Fitting a nanobody to a DUF6876 domain

A surface that mixes acidic and hydrophobic side chains poses a double problem, because a binder must cover the nonpolar groups without stranding nearby carboxylates away from water or a polar partner. The site on this DUF6876 domain-containing protein from Arsenicibacter rosenii was such a surface, with glutamates and aromatic residues in a helical region beside a strand. All structures and binding changes described here were computed predictions, not experimental observations.

Target sequence: MTPAEKADHLTKELRRFTGTVTWFRHILFPKYLYTEGVRFLAEEAEAYWLIEMIFAFQTKPVIRNAGYFQAWDLIVHDNKTATLTCENGNCDLVFTHHLTFTDFPLPKVKMFFIHDTLLLTSEY

Starting nanobody sequence: QVQLVESGGGLAKPGGSLRLSCVATGTFFFSRTKGWYRQAPGKDRELVAEIRSSGRTNYADSVKGRFTISRDDAKNAVYLQMSDLKSEDTAVYYCNIGRPGVRDNPNEPWDYWGQGTRVTVSS

The two are predicted to dock like this:
Amino acid sequence: MTPAEKADHLTKELRRFTGTVTWFRHILFPKYLYTEGVRFLAEEAEAYWLIEMIFAFQTKPVIRNAGYFQAWDLIVHDNKTATLTCENGNCDLVFTHHLTFTDFPLPKVKMFFIHDTLLLTSEY
Amino acid sequence: QVQLVESGGGLAKPGGSLRLSCVATGTFFFSRTKGWYRQAPGKDRELVAEIRSSGRTNYADSVKGRFTISRDDAKNAVYLQMSDLKSEDTAVYYCNIGRPGVRDNPNEPWDYWGQGTRVTVSS
Repeated sequence: MTPAEKADHLTKELRRFTGTVTWFRHILFPKYLYTEGVRFLAEEAEAYWLIEMIFAFQTKPVIRNAGYFQAWDLIVHDNKTATLTCENGNCDLVFTHHLTFTDFPLPKVKMFFIHDTLLLTSEY
Repeated sequence: QVQLVESGGGLAKPGGSLRLSCVATGTFFFSRTKGWYRQAPGKDRELVAEIRSSGRTNYADSVKGRFTISRDDAKNAVYLQMSDLKSEDTAVYYCNIGRPGVRDNPNEPWDYWGQGTRVTVSS
């Protein structure tokens, strides 16, 4: 499967996740949960690092003070650098993290972190 | 900092079994590909087995059906169960943690390697 075919396949499959009946815990961050859609993304994109990074950032004061609703946006640039941002429930940008490299297969993905649970926007 | 400690090597007879272990200390590597490579005298280092963060595995043709890679994420460990050992399996075996999917520090190494554990298979 070419990179473009993988990206197209992932995009189509992600749309099918409109809710979840099962929640998963990360072994390092057992306080937090993620949905079936987030697990599918992490497995197919080899991107458990993204889940781990978002959960690890929850210890930062600026993130803890963002409240119970966070919008996380990953943007992958053509040079394989990336930017991961967090907005609070009022659409205020509260955190930006730069990645010097990623092989993440999509040019962007957005997720919500709500009440200690990470979910796809389509599952909201 | 990060250390990879291999164990379980040694002397085996043909048809025997050994289990190699690699434990990482200093940080946790849940989202990285883990693997075993080997280097026989006079040869290049070659992939033996790897296990990706998804749990998918890949094996060299020469070891398929005889070797099994597994991991224990709680212990930050990766294992290689070696069965039906042959003289051609004699090599130094190296643990590898690599293929990071992400970097946020340009000075971070791409790969981490253990010091190696020797496996000798002789009649």

In the starting model, the nanobody's third binding loop, CDR3, formed backbone hydrogen bonds along target residues Thr100 to Asp103. CDR1 lay against target Ile27, Leu28, Tyr48 and Trp49, while CDR2 faced an acidic stretch that included target Glu46. Each candidate carried mutations in the nanobody and was compared with its parent, the best design up to that point.

1. Mutation of Gly101 to Arg, in CDR3, was predicted to intensify engagement of the target. Glycine had offered only backbone hydrogen bonds, to target Thr102 and Asp103. Arginine kept these, rested against target Glu46 and Trp49, and formed a salt bridge with Asp103, while binder Ser31 gained a hydrogen bond to the Trp49 backbone. A side chain able to reach this acidic patch probably accounted for the gain, and the candidate became the parent.

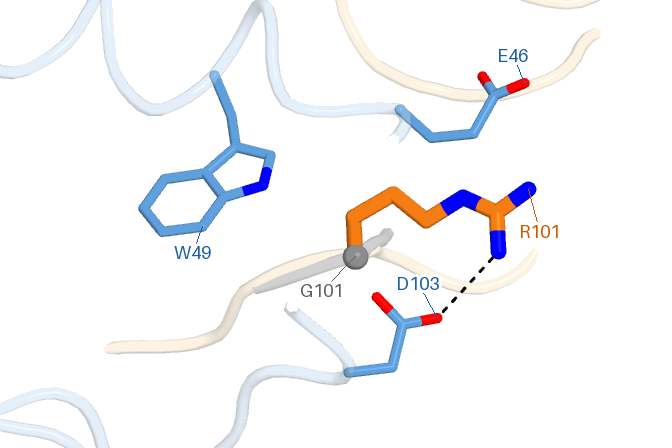
Gly101 to Arg is shown near target Glu46, Trp49 and Asp103, with the old residue in gray, the new in orange and the target's residues in blue. Dashes in these pictures mark polar contacts in a single prediction; the text follows the consensus of the predictions, so the two can differ.

2. The form combining Ser54 to Tyr in CDR2 with Pro100 to Tyr in CDR3 was predicted to perform far worse against the target than the parent. Serine had sat against target Glu43, and proline had only grazed target Phe101. The candidate could not be placed reliably on the target, so its contacts were unknown. Either bulky ring might have been hard to accommodate, and neither was kept.

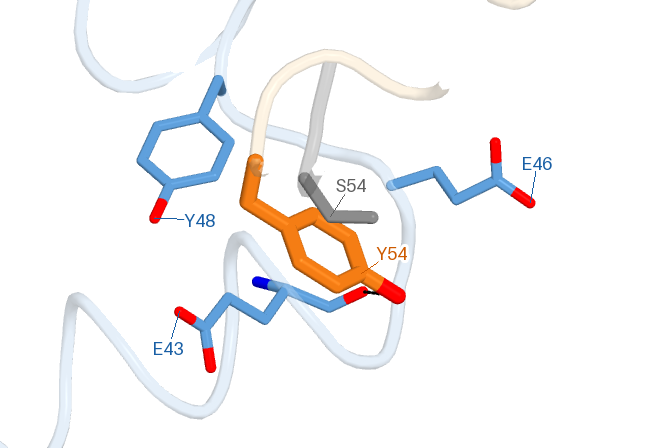
Ser54 to Tyr is shown with target Glu43, Glu46 and Tyr48.

3. In terms of modelled binding, Arg101 to Asn made the nanobody superior to the parent. The backbone bonds remained, but the salt bridge to target Asp103 gave way to a hydrogen bond and close packing, and the contacts with target Glu46 and Trp49 receded. Binder Ser53 and Ser54 now hydrogen-bonded to Glu46. The shorter amide may have satisfied one carboxylate while leaving CDR2 room to reach the other. Asn101 was carried forward.

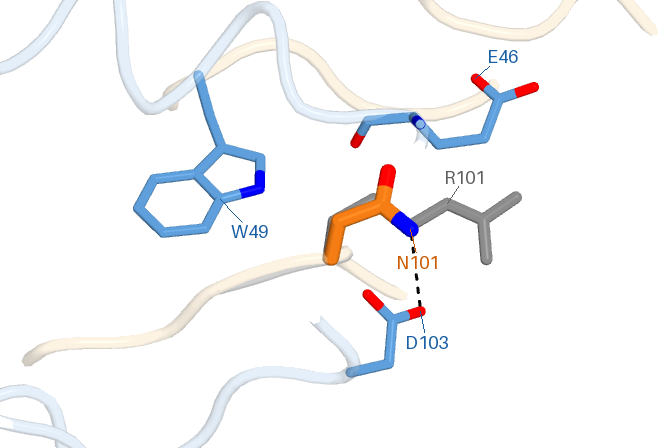
Arg101 to Asn is shown with target Glu46, Trp49 and Asp103.

4. According to the prediction, Asp104 to Ser made the nanobody far worse at holding the target. This CDR3 aspartate had hydrogen-bonded to target His97 and lain against both His97 and Leu99 in the strand. No dependable arrangement of the complex emerged with the smaller serine, so the contacts could not establish the cause. The parent was retained.

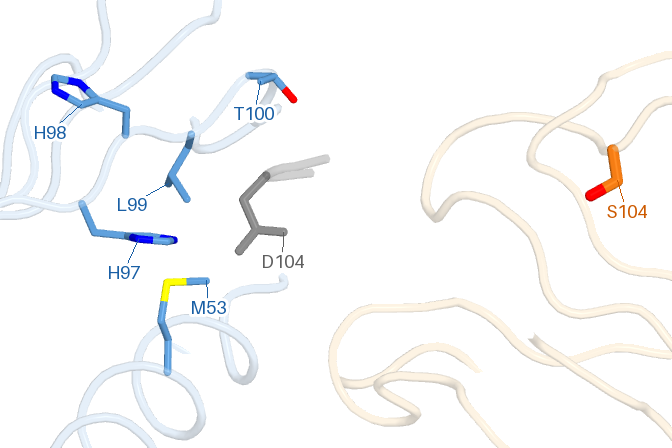
Asp104 to Ser is overlaid on the parent's pose, beside target Met53 and His97 to Thr100.

5. With Phe30 to Arg in CDR1 and Arg103 to Gly in CDR3, predicted engagement of the target waned sharply. Binder position 30 exchanged a glancing contact with target Glu52 for one with target Leu28. Glycine preserved the backbone bonds to target Thr100 and Phe101 but had no side chain to cover the Phe101 ring, and binder Asp104 slipped off target Leu99. Lost packing and a more flexible loop were plausible causes, although the new charge in CDR1 could also have contributed. Both mutations were dropped.

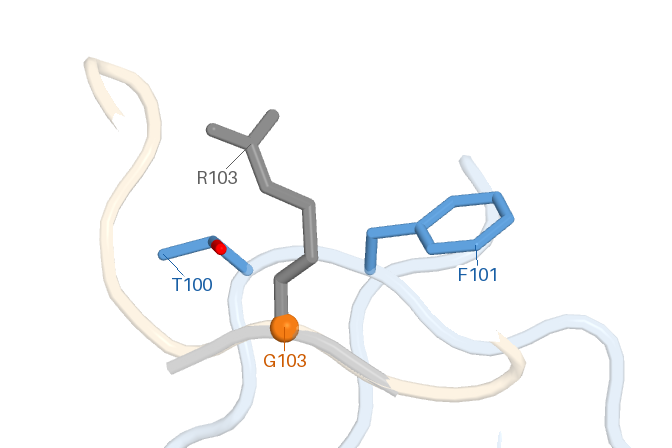
Arg103 to Gly is shown with target Thr100 and Phe101.

6. Against the target, the Val102 to Thr form was computed to perform far worse than the parent. The CDR3 valine had nestled against target Trp49 and Leu99. Threonine kept the Trp49 contact, touched target Thr102 and hydrogen-bonded to the backbone of target Phe101, but left Leu99. Binder Ser54 also lost its backbone bond to target Glu46. Because valine and threonine are similar in shape, the likely penalty lay in placing a hydroxyl among hydrophobic groups. Valine stayed.

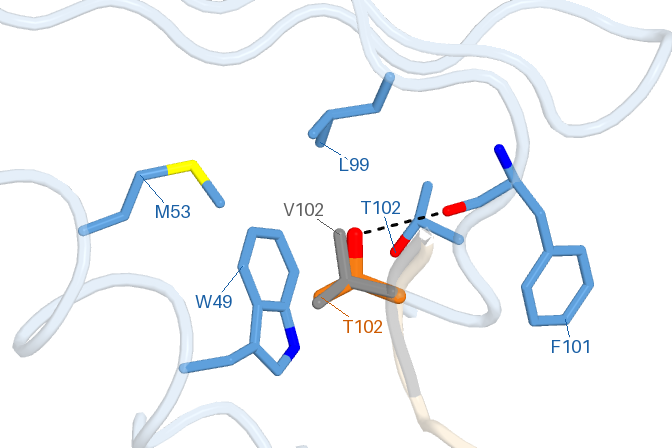
Val102 to Thr is shown with target Trp49, Met53, Leu99, Phe101 and Thr102.

7. For predicted binding, Arg103 to Tyr left the nanobody about on par with the parent. Like arginine, tyrosine covered target Phe101 and maintained the backbone bonds to the strand, although binder Asp104 no longer packed against target His97. The position therefore seemed not to need a positive charge. The mutation was not adopted.

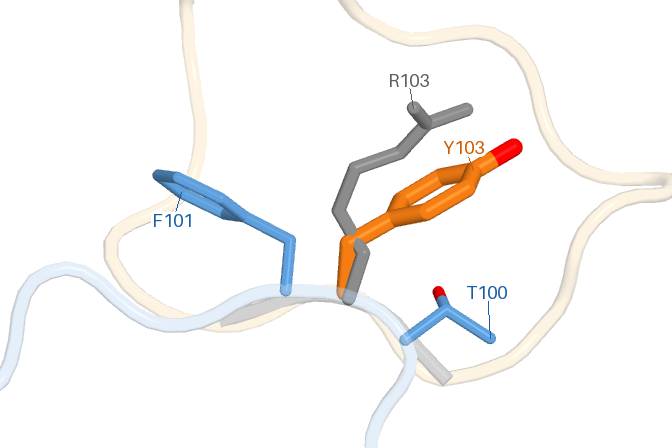
Arg103 to Tyr is shown with target Thr100 and Phe101.

8. The model indicated that Asn105 to Gly together with Trp110 to Phe, both in CDR3, made the nanobody much worse at holding the target. Binder position 105 only brushed target Thr100 before and after. Tryptophan, however, had leaned on target Phe101, whereas phenylalanine found no lasting contact, and binder Asp104 lost its packing against target Leu99. The smaller ring may have lacked the reach, but loosening of the loop by glycine could not be excluded. The parent stood.

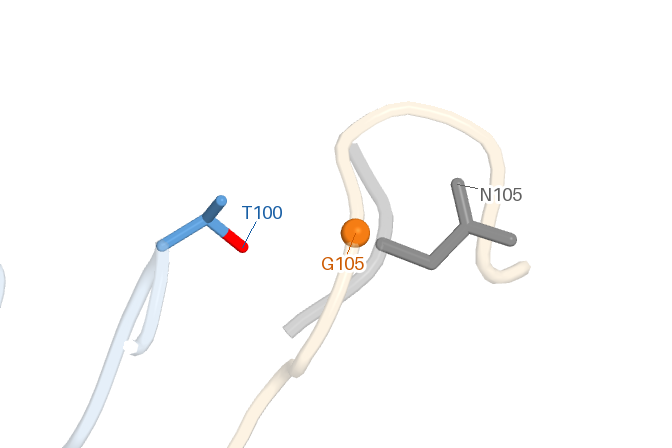
Asn105 to Gly is shown with target Thr100.

9. With Phe30 to Tyr and Arg103 to Leu, computed engagement of the target intensified greatly. Where phenylalanine had scarcely reached target Glu52, tyrosine settled against target Trp49, Glu52 and Met53, and binder Phe28 came to rest on target Phe29. Leucine preserved the strand hydrogen bonds and the packing against target Phe101. Binder Arg52 lost its salt bridge to target Glu46, and binder Asp104 its contact with target Leu99. Fuller coverage of the helix and a nonpolar partner for the Phe101 ring may both have helped, but their effects were not separated. The pair was carried forward.

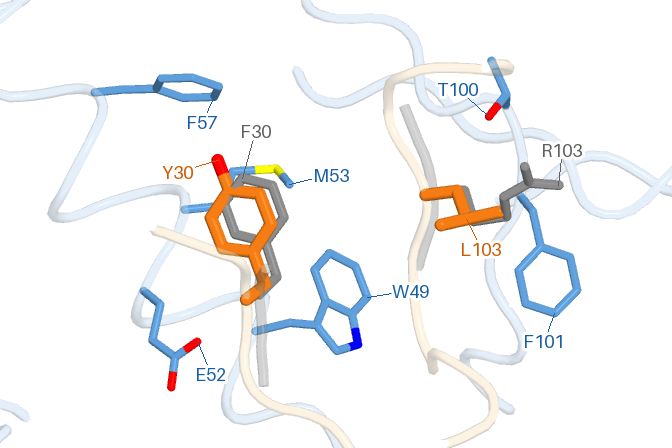
Phe30 to Tyr and Arg103 to Leu are shown with target Trp49, Glu52, Met53, Phe57, Thr100 and Phe101.

10. The Asn105 to Ser form was expected to perform about as well against the target as the parent. Each side chain merely skimmed target Thr100, which suggested a peripheral position where one small polar residue could replace another. Asparagine was kept.

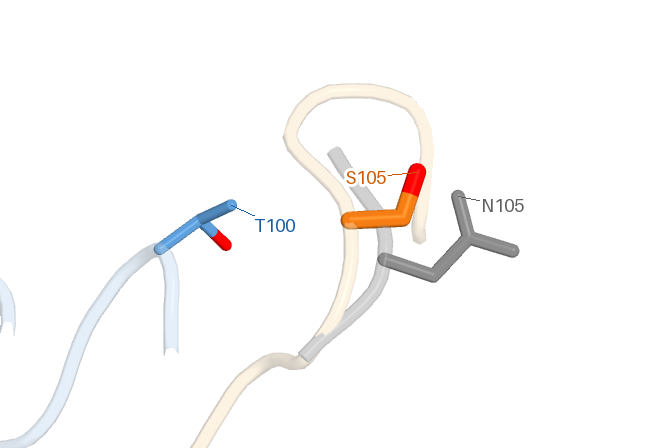
Asn105 to Ser is shown with target Thr100.

11. In terms of predicted binding, Trp110 to Val made the nanobody far inferior to the parent. Tryptophan had packed against target Phe101, while valine made no stable contact with the target. In CDR1, binder Phe28 also parted from target Phe29, and binder Tyr30 from target Glu52. This single mutation suggested that the large indole both covered Phe101 and steadied the whole binding orientation. Tryptophan remained.

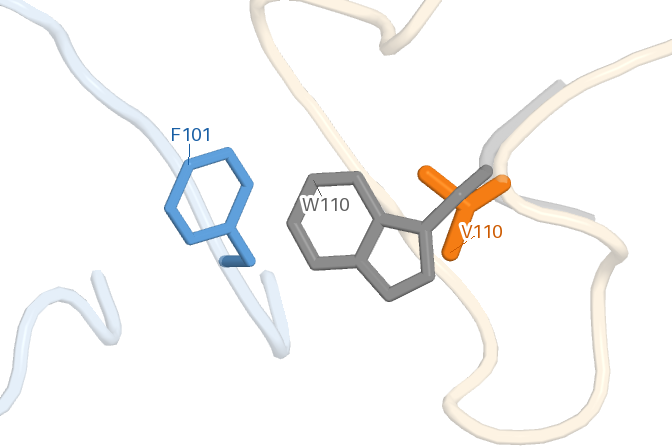
Trp110 to Val is shown with target Phe101.

12. According to the calculation, Ser31 to Arg in CDR1 with Pro106 to Ala in CDR3 left the nanobody far less able to hold the target. Arginine replaced serine's hydrogen bonds to target Glu52 with a salt bridge and lay along target Tyr48, while alanine retained little of proline's contact with target Thr100. Binder Asn105 gained a backbone bond to Thr100. In CDR2, Ser54 shifted from target Glu43 to Glu46, which lost packing from binder Arg52 and a backbone bond from binder Ser53. The new interactions apparently did not repay the disturbance, whichever mutation caused it, and both were discarded.

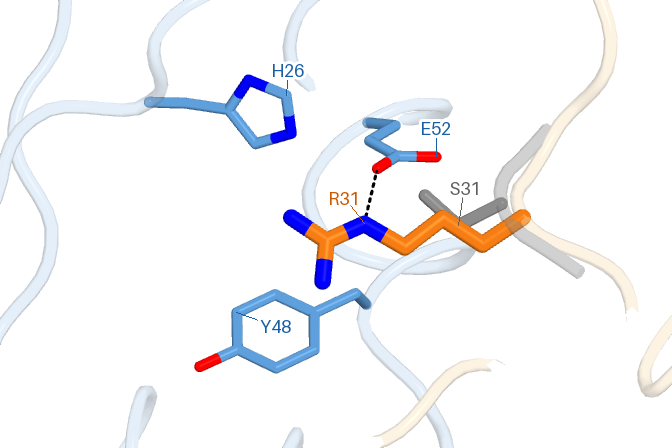
Ser31 to Arg is shown with target His26, Tyr48 and Glu52.

13. Predicted engagement of the target by the Asp104 to Val variant persisted essentially unchanged. Valine gave up the hydrogen bond and packing with target His97 and made a backbone bond to target Thr100 instead. The His97 bond thus appeared dispensable, and its loss alone could not explain the earlier result with serine. Valine's greater bulk or its preference for extended backbones might have made the difference. The parent kept aspartate.

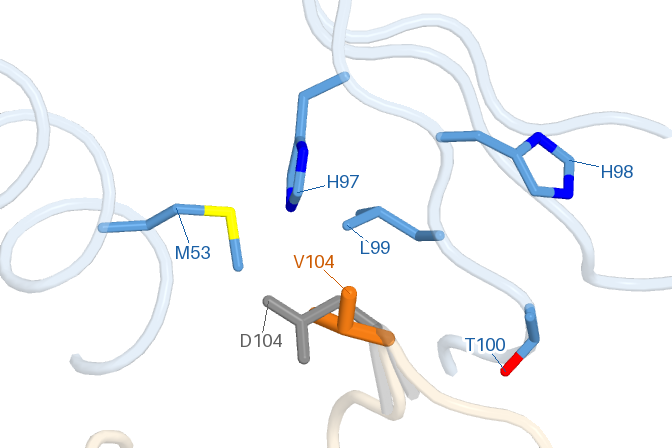
Asp104 to Val is shown with target Met53 and His97 to Thr100.

14. The form carrying Ser54 to Tyr alone was modelled as performing far worse against the target than the parent. Serine had fitted against target Glu43 and hydrogen-bonded to target Glu46, and tyrosine abandoned both for target Tyr48. Binder Arg52 and Asn101 gained polar contacts with Glu46, but binder Tyr30 left target Trp49 and Met53, and binder Phe28 left target Phe29. The ring probably displaced the neighboring loops, and it could have sufficed to impair the earlier double tyrosine candidate. Serine was retained.

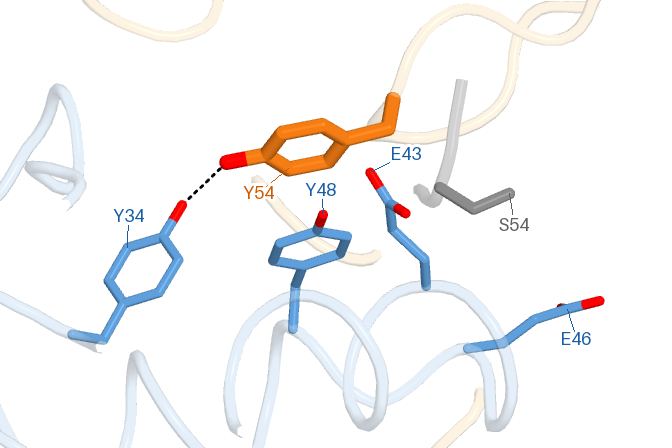
Ser54 to Tyr is shown with target Tyr34, Glu43, Glu46 and Tyr48.

15. In computed binding, Asn101 to Lys made the nanobody far inferior to the parent. Lysine kept the backbone bonds but exchanged asparagine's side-chain hydrogen bond and packing with target Asp103 for a salt bridge. Binder Arg52 regained its salt bridge to target Glu46 and binder Pro100 met target Phe101, yet binder Ser53 and Ser54 lost their backbone bonds to Glu46. As with arginine here, a long cation seemed to hinder the seating of the CDR2 serines. Asparagine stayed.

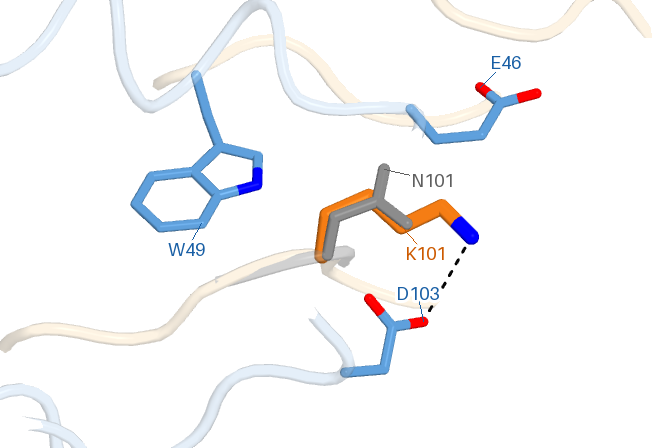
Asn101 to Lys is shown with target Glu46, Trp49 and Asp103.

The best design was candidate 9, which differed from the start by Phe30 to Tyr, Gly101 to Asn and Arg103 to Leu. It was predicted to bind far better than the starting nanobody, and its interface was modelled with confidence.

Final nanobody sequence: QVQLVESGGGLAKPGGSLRLSCVATGTFFYSRTKGWYRQAPGKDRELVAEIRSSGRTNYADSVKGRFTISRDDAKNAVYLQMSDLKSEDTAVYYCNIGRPNVLDNPNEPWDYWGQGTRVTVSS

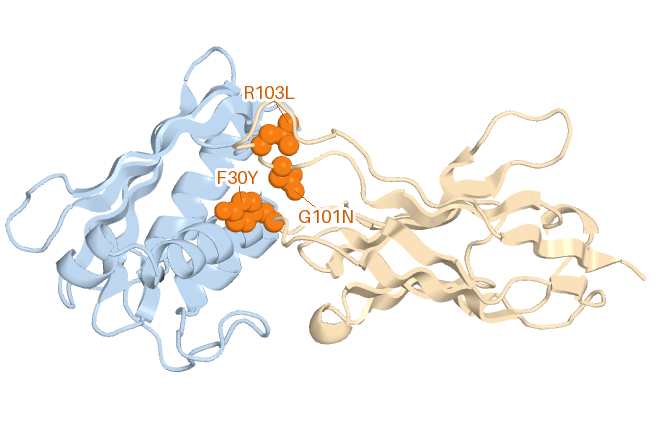
The whole final complex is shown with the target in pale blue, the nanobody in pale orange and the side chains that differ from the start as orange spheres.

Taken together, the predictions favored a CDR3 whose backbone paired with the target strand and whose side chains covered the adjacent hydrophobic surface. On the binder, this meant a short amide at position 101 for target Asp103, a nonpolar valine at 102 for target Trp49 and Leu99, and both a substantial side chain at 103, such as leucine, and tryptophan at 110 for target Phe101. The favored design also set binder Tyr30 against the helix, a change tested only alongside Leu103, and used serines at binder positions 31, 53 and 54 to hydrogen-bond with target Glu52 and Glu46. Binder position 105 tolerated serine, while 104 tolerated valine but not serine.

The predictions argued against a hydroxyl at binder position 102, a small side chain at 110, a bulky ring at 54 and a long cation in place of Asn101. Despite the site's acidity, they favored meeting its carboxylates with compact, neutral hydrogen-bonding groups over adding salt bridges.